Minibinder mutants against an oxidoreductase from Gammaproteobacteria

Target oxidoreductase sequence: MQIIKDQEIVDDNWLHLEDEAELIAGDFTVSLARWQAEHDTLNKHEAGLGLRLSGDDPLEEIVPDLFRFSLIVLRFPAFTDGRCYSFARLLRDRYGFKGEIRAQGDILHDQLFYMTQCGINSFEMANPNRLASAMSAFEDFSESYQATVLKPEPLYRRRP

Starting binder sequence: SNLLETELPFKDADGEIVWHHMYVPKIPAGDEQALDPLFLVMEALLKRYNAEELIDEIRELFEEAKENIETFTEEDQEELMERIREILEEYVEQ

A model of the two together, with the target as the first chain:
């Protein structure tokens, strides 16, 4: 499947495991409920491990294990759901999470730049035929933002 | 990589010693604010395992690290985690 990640269209090899699916080799995500139920087994997984969260999930319950995950997927039931934006900001600003934060679900291409400002850096678009137009809209918005902010690099990469 | 791997001992609800395997971000020299997320992770662990009485002692270790942040190395961070482990080992042996 193709996604937008770090302002590029890339191939995604992550498998979003259903709660009933058997564990497999390779990079996969699990729900919070499955993580909590199978913590000891999942913690030993050798490939990439990711966690899927929705705005109803208690973010504080995963804080002790936060850095175990290479990927955190924020499931948007609606693009106006402020809880997922708050989670992204908390993960980046409060908890210093450096891994991939991904938006999935009800997301619109004209919201991608705002999601990036909240710390989200990858996006699963529902319709793969819209990746090019979503990417084009994202790039146009990002250039306008950089021109008004007058900074040489994005905020998450600011270094001497 | 940008992560350090470690493990810390705690007592579970049944009184059994469990080793929590975890990953923590490497703390760059000069970046004292980067220590705050790591302390929040430690605080959450202490609460999970009912070891909240250790929070102030562990906080003092983080304040010492902040005082030395300008010259803070990966070796200094490993020593911080080892001092935390020693406190926890003594606590769970009681």
């Amino acid at each position: 499947m193709q996604i937008i990640k770090d302002q590029e269209i890339v191939d995604d090899n992550w498998l979003h495991l259903e709660d009933e699916a058997e564990l497999i080799a390779g990079d996969f995500t699990v729900s919070l409920a499955r993580w909590q139920a199978e913590h000891d087994t999942l913690n030993k997984h050798e490939a990439g491990l990711g966690l899927r969260l929705s705005g109803d999930d208690p973010l504080e319950e995963i804080v002790p294990d936060l850095f175990r995950f290479s990927l955190i997927v924020l499931r948007f039931p609606a693009f106006t759901d402020g809880r997922c934006y708050s989670f992204a900001r908390l993960l980046r600003d409060r908890y210093g999470f450096k891994g991939e934060i991904r938006a999935q679900g009800d997301i619109l291409h004209d919201q991608l730049f705002y999601m990036t400002q909240c710390g989200i850096n990858s996006f699963e678009m529902a319709n793969p035929n819209r990746l090019a137009s979503a990417m084009s809209a994202f790039e146009d918005f990002s250039e306008s933002y950089q021109a008004t902010v007058l900074k040489p690099e994005p905020l998450y990469r600011r270094r001497p | 990589s940008n992560l350090l791997e470690t493990e810390l001992p705690f007592k579970d609800a049944d009184g059994e010693i469990v080793w929590h395997h975890m990953y923590v971000p490497k703390i760059p020299a000069g970046d004292e604010q980067a220590l705050d997320p790591l302390f929040l992770v430690m605080e959450a662990l202490l609460k999970r395992y009912n070891a909240e009485e250790l929070i102030d002692e562990i906080r003092e270790l983080f304040e010492e690290a902040k005082e030395n942040i300008e010259t803070f190395t990966e070796e200094d961070q490993e020593e911080l985690m080892e001092r935390i482990r020693e406190i926890l080992e003594e606590y769970v042996e009681q």

All structures and all gains or losses in binding described here were computed, and none was checked by experiment.

Mutant 1 introduced L3M, Y23D and V41L into the starting binder. L3 had grazed target F67, Y23 on strand 2 had rested against target F67 and R68, and V41 on helix 1 against target P64 and F67. The mutant ranked far lower, with no reliable binding mode, and was dropped. Replacing an aromatic ring with a short carboxylate while reshaping two other side chains may have disrupted the nonpolar cover over target F67.

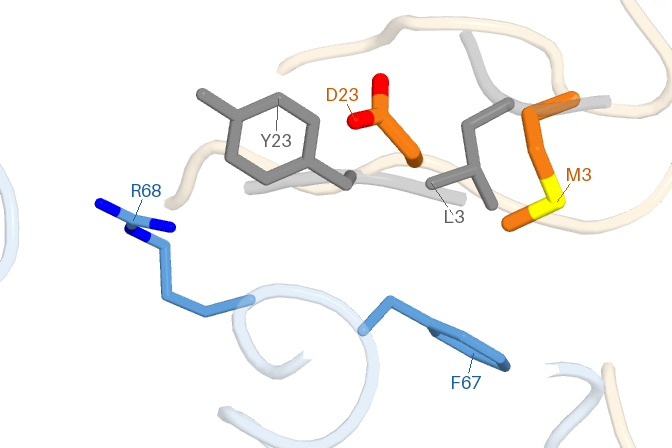
Y23D and L3M near target F67 and R68, with old side chains gray, new ones orange and target residues blue. Here and below, any dashes link polar atoms that lie close in one sampled model; the text goes by what most predictions agree on, which may be fewer bonds.

Mutant 2 combined L40E and V41A on helix 1. L40 had lain against target R94 and Y95, and V41 against target P64 and F67. The pair was computed to be strongly unfavorable, and the complex could not be modelled with confidence. Adding a charge and shortening its neighbor probably removed much of the helix's hydrophobic face.

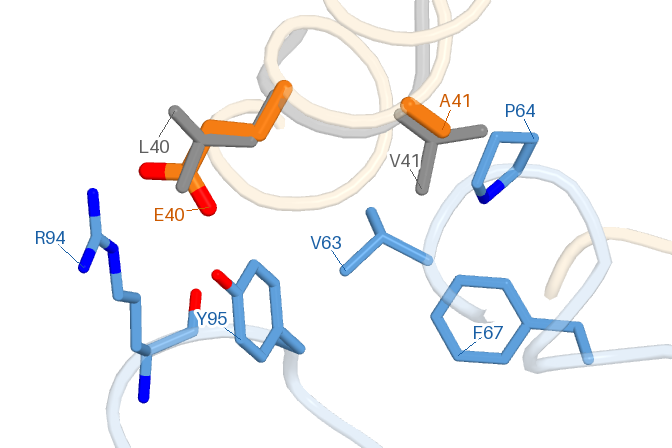
V41A and L40E, laid onto the earlier design's pose, with target V63, P64, F67, R94 and Y95.

Mutant 3 carried A44L and R48L. A44 had sat against target V63 and P64, while R48 had touched target P64 and formed a salt bridge with target D65. This mutant ranked far below the starting design and had no dependable placement. Leucine cannot form the salt bridge, and it may also have been too large for the space occupied by alanine.

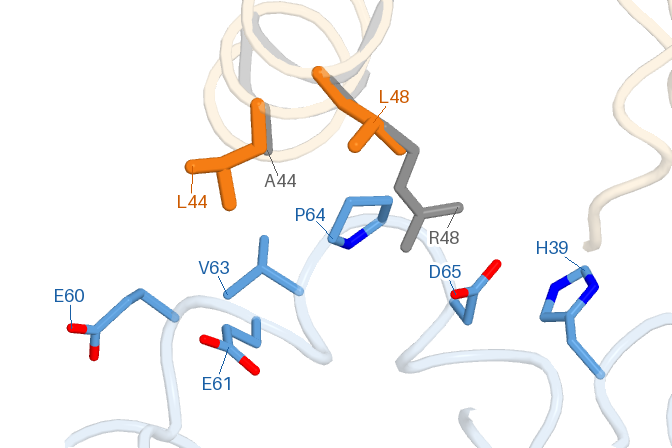
R48L and A44L, laid onto the earlier design's pose, near target E61, V63, P64 and D65.

Mutant 4 made the mutations L3E, Y23K and L40H. L3 had lightly touched target F67, Y23 had contacted target F67 and R68, and L40 target R94 and Y95. The set was computed to be highly unfavorable, leaving the binding mode uncertain. All three mutations put polar or charged groups at packing positions, and K23 might also have been repelled by target R68.

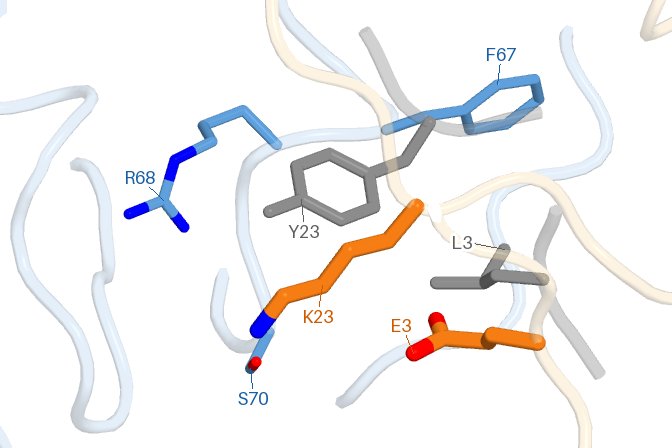
Y23K and L3E with target F67, R68 and S70.

Mutant 5 paired Y23L with P37Y. Y23 had leaned on target F67 and R68, and P37, on helix 1, on target Y95. It ranked much lower, and no trustworthy complex emerged. Leucine may have been a poor substitute for the flat ring at 23, or tyrosine too bulky at 37.

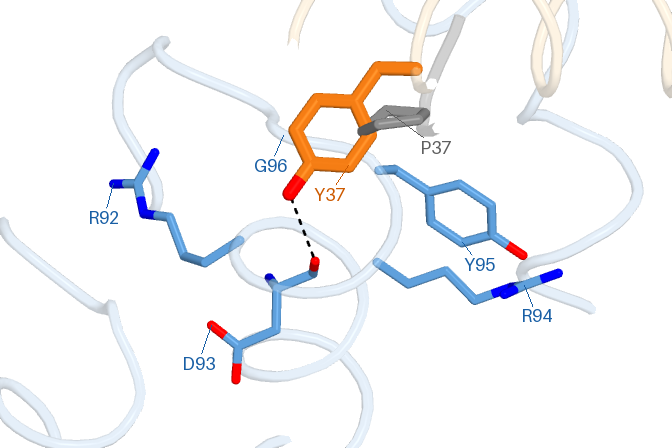
P37Y beside target R92 through G96.

Mutant 6 contained P25L, L40A and L45I. P25 on strand 2 had touched target F67, L40 target R94 and Y95, and L45 on helix 1 target P64. The combination was computed to be very unfavorable, without a well-defined pose. All three positions stayed nonpolar, which suggested that size and shape mattered as well as hydrophobicity.

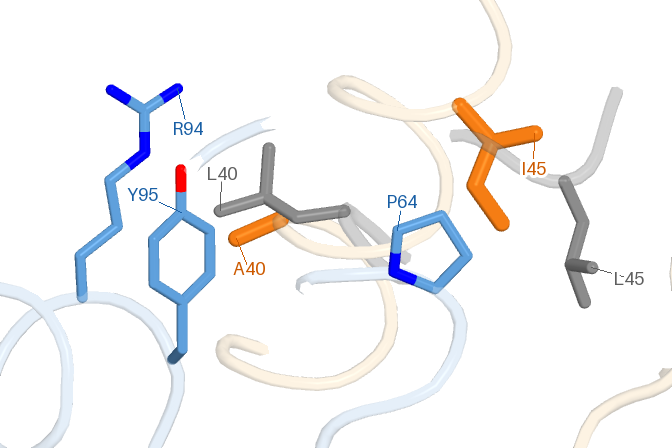
L40A and L45I with target P64, R94 and Y95.

Mutant 7 changed helix 1 with P37E, L40A and L45Y. The original residues had contacted target Y95, target R94 and Y95, and target P64, respectively. It ranked far lower and could not be placed reliably, so the starting design remained the current lead. Possible causes included a glutamate near target D93, lost packing at 40 and crowding at 45.

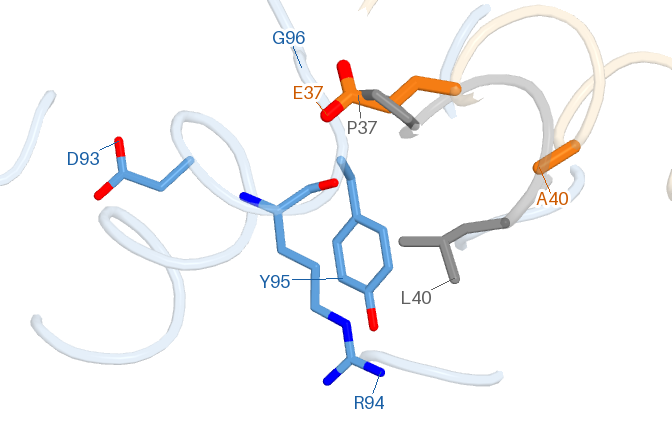
P37E and L40A beside target D93, R94, Y95 and G96.

Mutant 8 combined P37N and I84L. P37 had rested on target Y95, while I84, on helix 3, had made no persistent target contact. The pair was computed to be strongly favorable, and this mutant became the current lead. N37 hydrogen-bonded to the backbone of target D93 and R94 and lay against target Y95 and G96. Binder V41 also gained contact with target Y95, while L84 stayed off the interface. Asparagine's amide can donate hydrogen bonds to exposed backbone carbonyls at a helix end, which proline cannot do. That was a plausible source of the gain, although the two mutations were not tested separately.

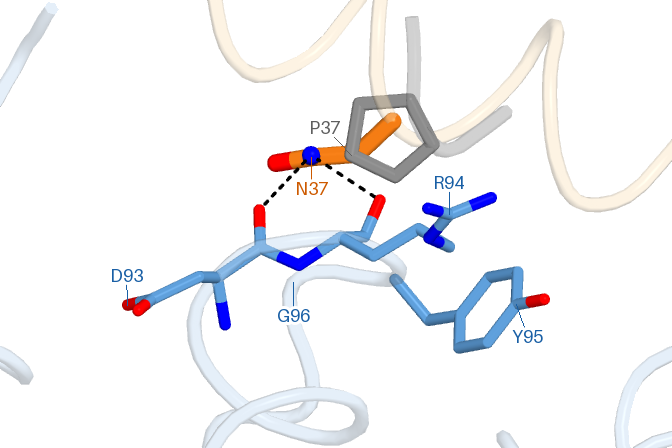
P37N beside target D93, R94, Y95 and G96.

Mutant 9 added N37Y, L40E and V41A to the current lead. N37 had hydrogen-bonded to the backbone of target D93 and R94, L40 had touched target R94 and Y95, and V41 target V63, F67 and Y95. The mutant ranked far lower and yielded no credible pose. Removing the amide and the adjacent hydrophobic side chains together probably left little to hold the helix near target Y95.

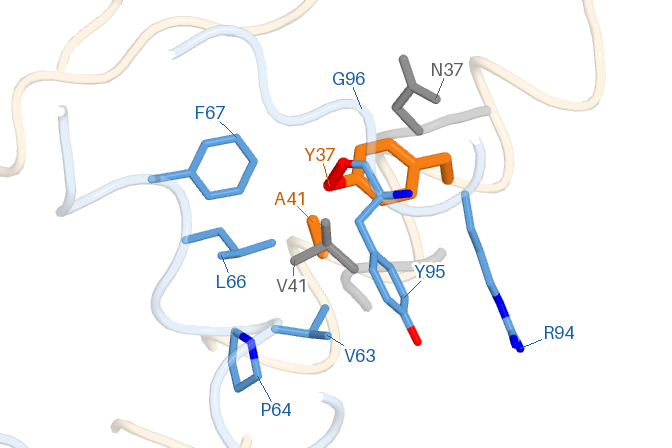
N37Y and V41A with target V63, P64, F67, R94, Y95 and G96.

Mutant 10 carried N37S and A44G. N37 had bonded to the backbone of target D93 and R94, and A44 had fitted against target V63 and P64. These mutations were computed to be highly unfavorable. In a shifted pose, S37 kept the bond to target R94 and the contact with target Y95, but not the bond to target D93. G44 only brushed target P64. Binder V41 traded target V63 and Y95 for P64, and binder L38 met target F67. Serine may have been too short, while glycine removed a packing methyl group and could have loosened the helix.

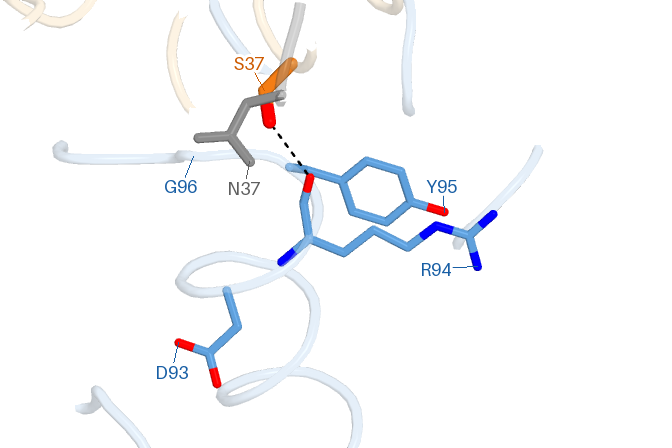
N37S with target D93, R94, Y95 and G96.

Mutant 11 paired Y23D with Q33H. Y23 had lain against target F67 and R68, and Q33 on helix 1 had just reached target D93. The result ranked well below the current lead, by a large margin. The binder shifted, with D23 making a backbone-to-backbone hydrogen bond to target F67 and H33 bonding to the backbone of target D93. Binder V41 lost target V63. The new bonds apparently did not compensate for the lost ring packing.

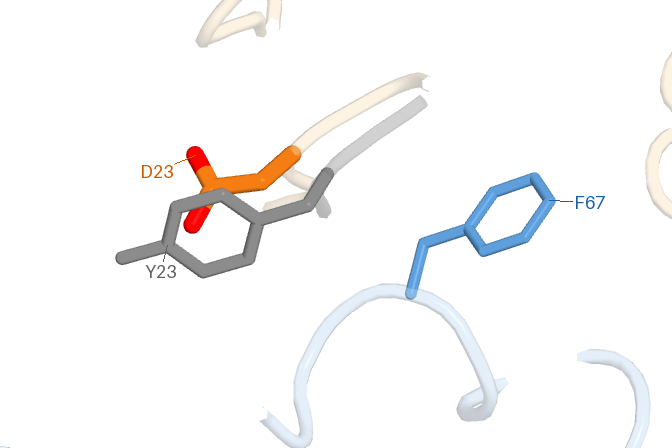
Y23D near target F67, with the old binder laid onto the new pose.

Mutant 12 introduced F10L and D12N on strand 1 and L61I on helix 2. None of the original residues had touched the target consistently. The mutant ranked higher and became the current lead, retaining P37N and I84L. The new side chains also stayed off the target, but binder M22 now rested on target P64. A small adjustment of the binder's fold might have been responsible, though the contacts did not reveal which mutation helped or how.

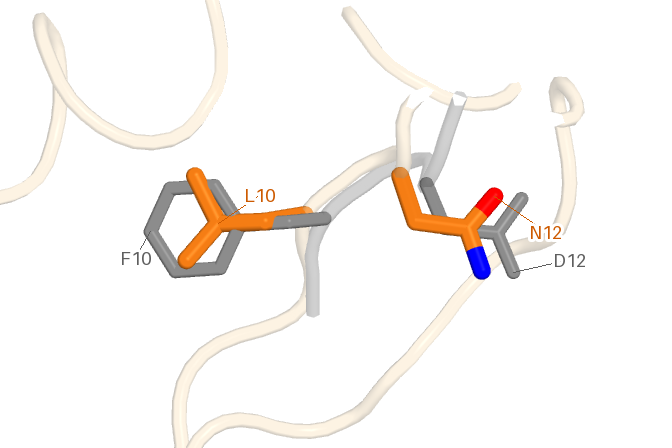
F10L and D12N, with no target residue close enough to be drawn.

Mutant 13 contained N37H, A44L and L45I. N37 had bonded to the backbone of target D93 and R94, A44 had touched target V63 and P64, and L45 target P64. The set was computed to be very unfavorable, and the binding mode became uncertain. Histidine may not have matched the amide's geometry, and the other mutations could have crowded target P64.

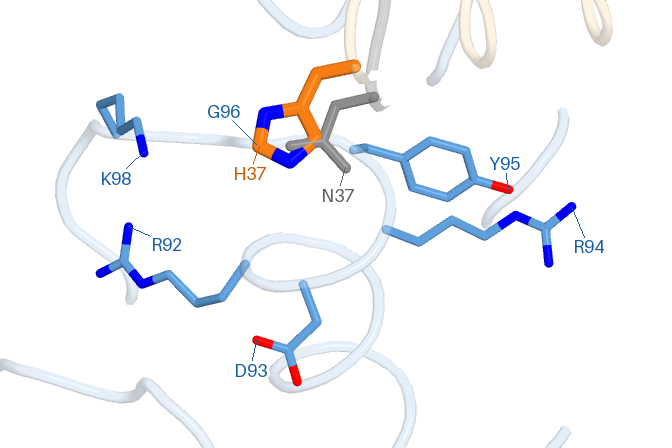
N37H with target R92 through G96 and K98.

Mutant 14 carried Y23F, L45A and R48Q. Y23 had contacted target F67 and R68, and L45 and R48 target P64. R48 had also bonded to the backbone of target E61 and formed a salt bridge with target D65. The mutant ranked far lower. In the shifted complex, F23 made a backbone hydrogen bond with target F67 and lay against target R68 and S70, while A45 and Q48 touched only target P64. Binder L3, N12 and H20 found target K98, D40 and N43, respectively, but H20 lost target D65, M22 lost target P64 and L40 lost target R94. Losing arginine's charge and leucine's bulk may have let the binder slide, though the missing hydroxyl at 23 could also have contributed.

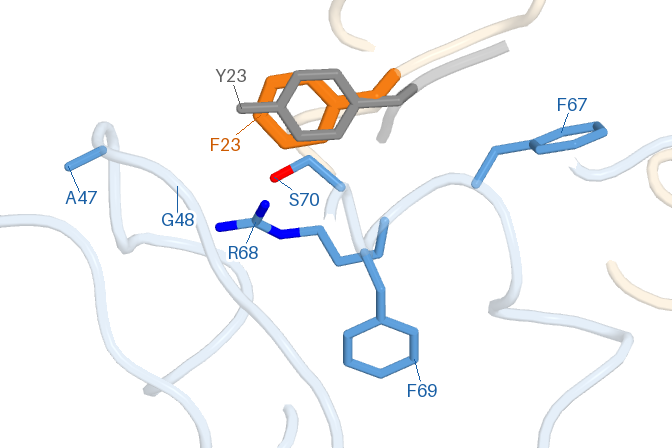
Y23F near target F67, R68, F69 and S70, with the old binder laid onto the new pose.

Mutant 15 combined N37F and L45I. N37 had hydrogen-bonded to the backbone of target D93 and R94, and L45 had rested on target P64. The pair was computed to be strongly unfavorable. F37 lay along target D93 through G96 without hydrogen bonds, and I45 still touched target P64. The pose moved, separating binder H20, M22 and V41 from target D65, P64 and V63, respectively. Ring packing seemed a poor replacement for the amide's bonds, although isoleucine's branching may also have mattered.

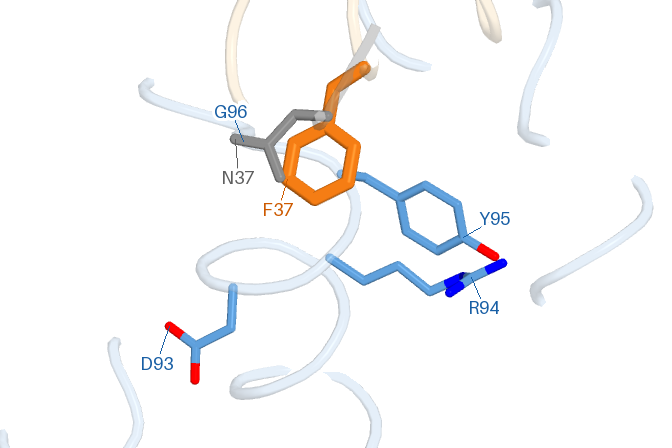
N37F with target D93, R94, Y95 and G96.

Mutant 16 made the mutations L8V, N37Y and V41A. L8 on strand 1 had been off the interface, N37 had bonded to the backbone of target D93 and R94, and V41 had contacted target V63, F67 and Y95. It ranked much lower. V8 stayed off the target, Y37 touched target R94, Y95 and G96 without hydrogen bonds, and A41 only skimmed target V63 and P64. Binder M22 lost target P64, and Y23 lost target F67. The missing bonds and thinner hydrophobic contact probably both contributed.

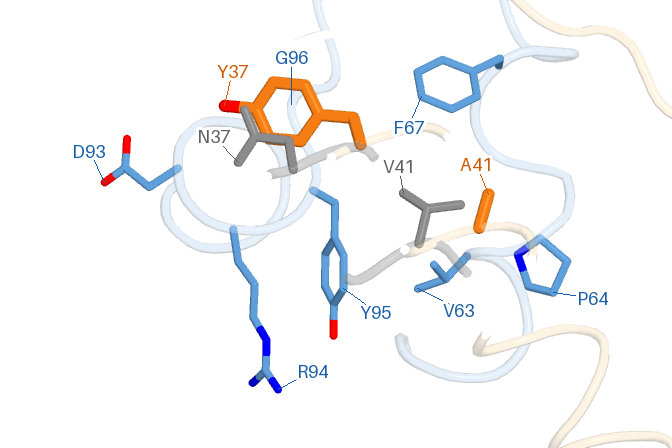
N37Y and V41A with target V63, P64, F67 and D93 through G96.

Mutant 17 paired N37L with R48M. N37 had bonded to the backbone of target D93 and R94, and R48 had engaged target E61, P64 and D65. The mutations were computed to be highly unfavorable. The binder adopted a different pose, with L37 grazing target Y114 and M48 making no lasting contact. Similar-sized nonpolar side chains evidently could not replace the polar anchors at both ends of this helical stretch.

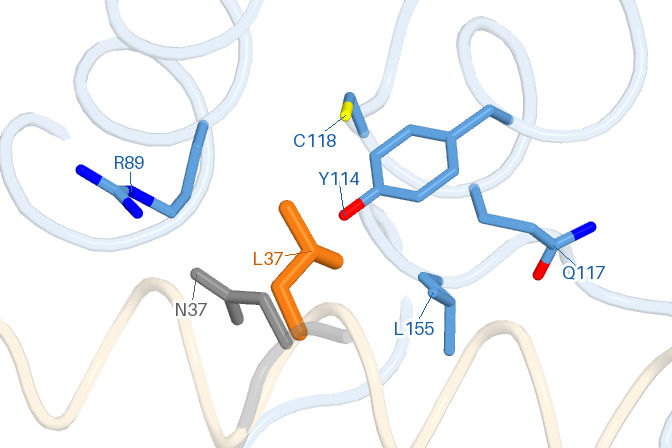
N37L near target R89, Y114, Q117 and C118, with the old binder laid onto the new pose.

Mutant 18 carried N37Y and L40E. N37 had bonded to the backbone of target D93 and R94, and L40 had lain against target R94 and Y95. It ranked far below the current lead. The pose shifted, leaving Y37 on target Y95 and E40 on target V63. Binder L3 reached target K98, and binder N12 and V18 reached target D40, while binder H20, M22 and V41 lost target D65, P64 and V63, respectively. Glutamate formed no salt bridge with target R94, suggesting that this spot called for nonpolar packing despite the nearby charge.

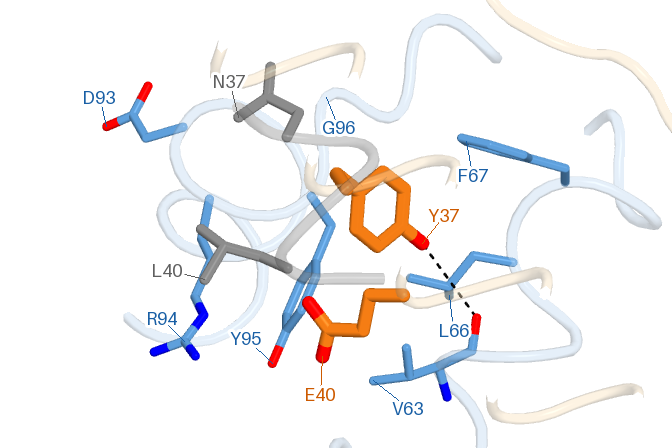
N37Y and L40E with target V63, F67 and D93 through G96.

The best design overall was mutant 12, carrying F10L, D12N, P37N, L61I and I84L. It ranked far higher than the starting binder, and its interface was predicted with confidence.

Final binder sequence: SNLLETELPLKNADGEIVWHHMYVPKIPAGDEQALDNLFLVMEALLKRYNAEELIDEIREIFEEAKENIETFTEEDQEELMERLREILEEYVEQ

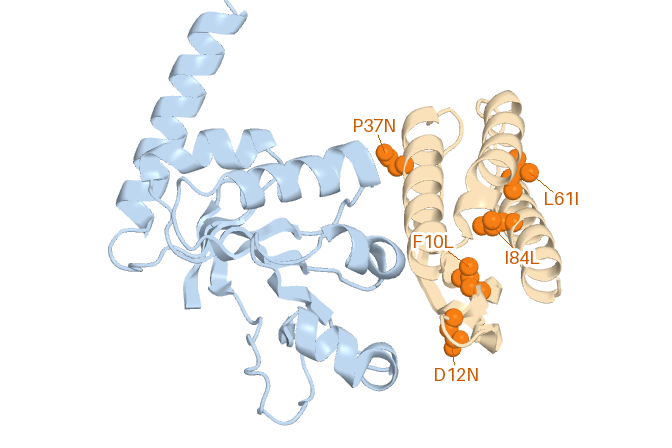
The whole final complex, with the target pale blue, the binder pale orange and side chains that differ from the start as orange spheres.

Because every mutant combined mutations, the preferences at individual positions remained inferences. The predictions favored a close-fitting nonpolar face with a polar anchor at each end. On binder helix 1, this meant leucine at 40 against target R94 and Y95, valine at 41 against target V63, F67 and Y95, a small alanine at 44 against target V63 and P64, and leucine at 45 against target P64. The anchors were N37, whose amide bonded to the backbone of target D93 and R94, and R48, which engaged target D65 and the backbone of target E61. On binder strand 2, Y23 and P25 covered target F67, Y23 also met target R68, M22 rested on target P64, and H20 hydrogen-bonded to target D65.

The predictions disfavored combinations that placed charges at 23 or 40, shrank 40 or 41, changed the size of 44, reshaped 45, neutralized 48, or replaced N37 with a shorter, aromatic or nonpolar side chain. They favored keeping the nonpolar face intact and offering the target's exposed backbone a compact hydrogen-bond donor at binder position 37.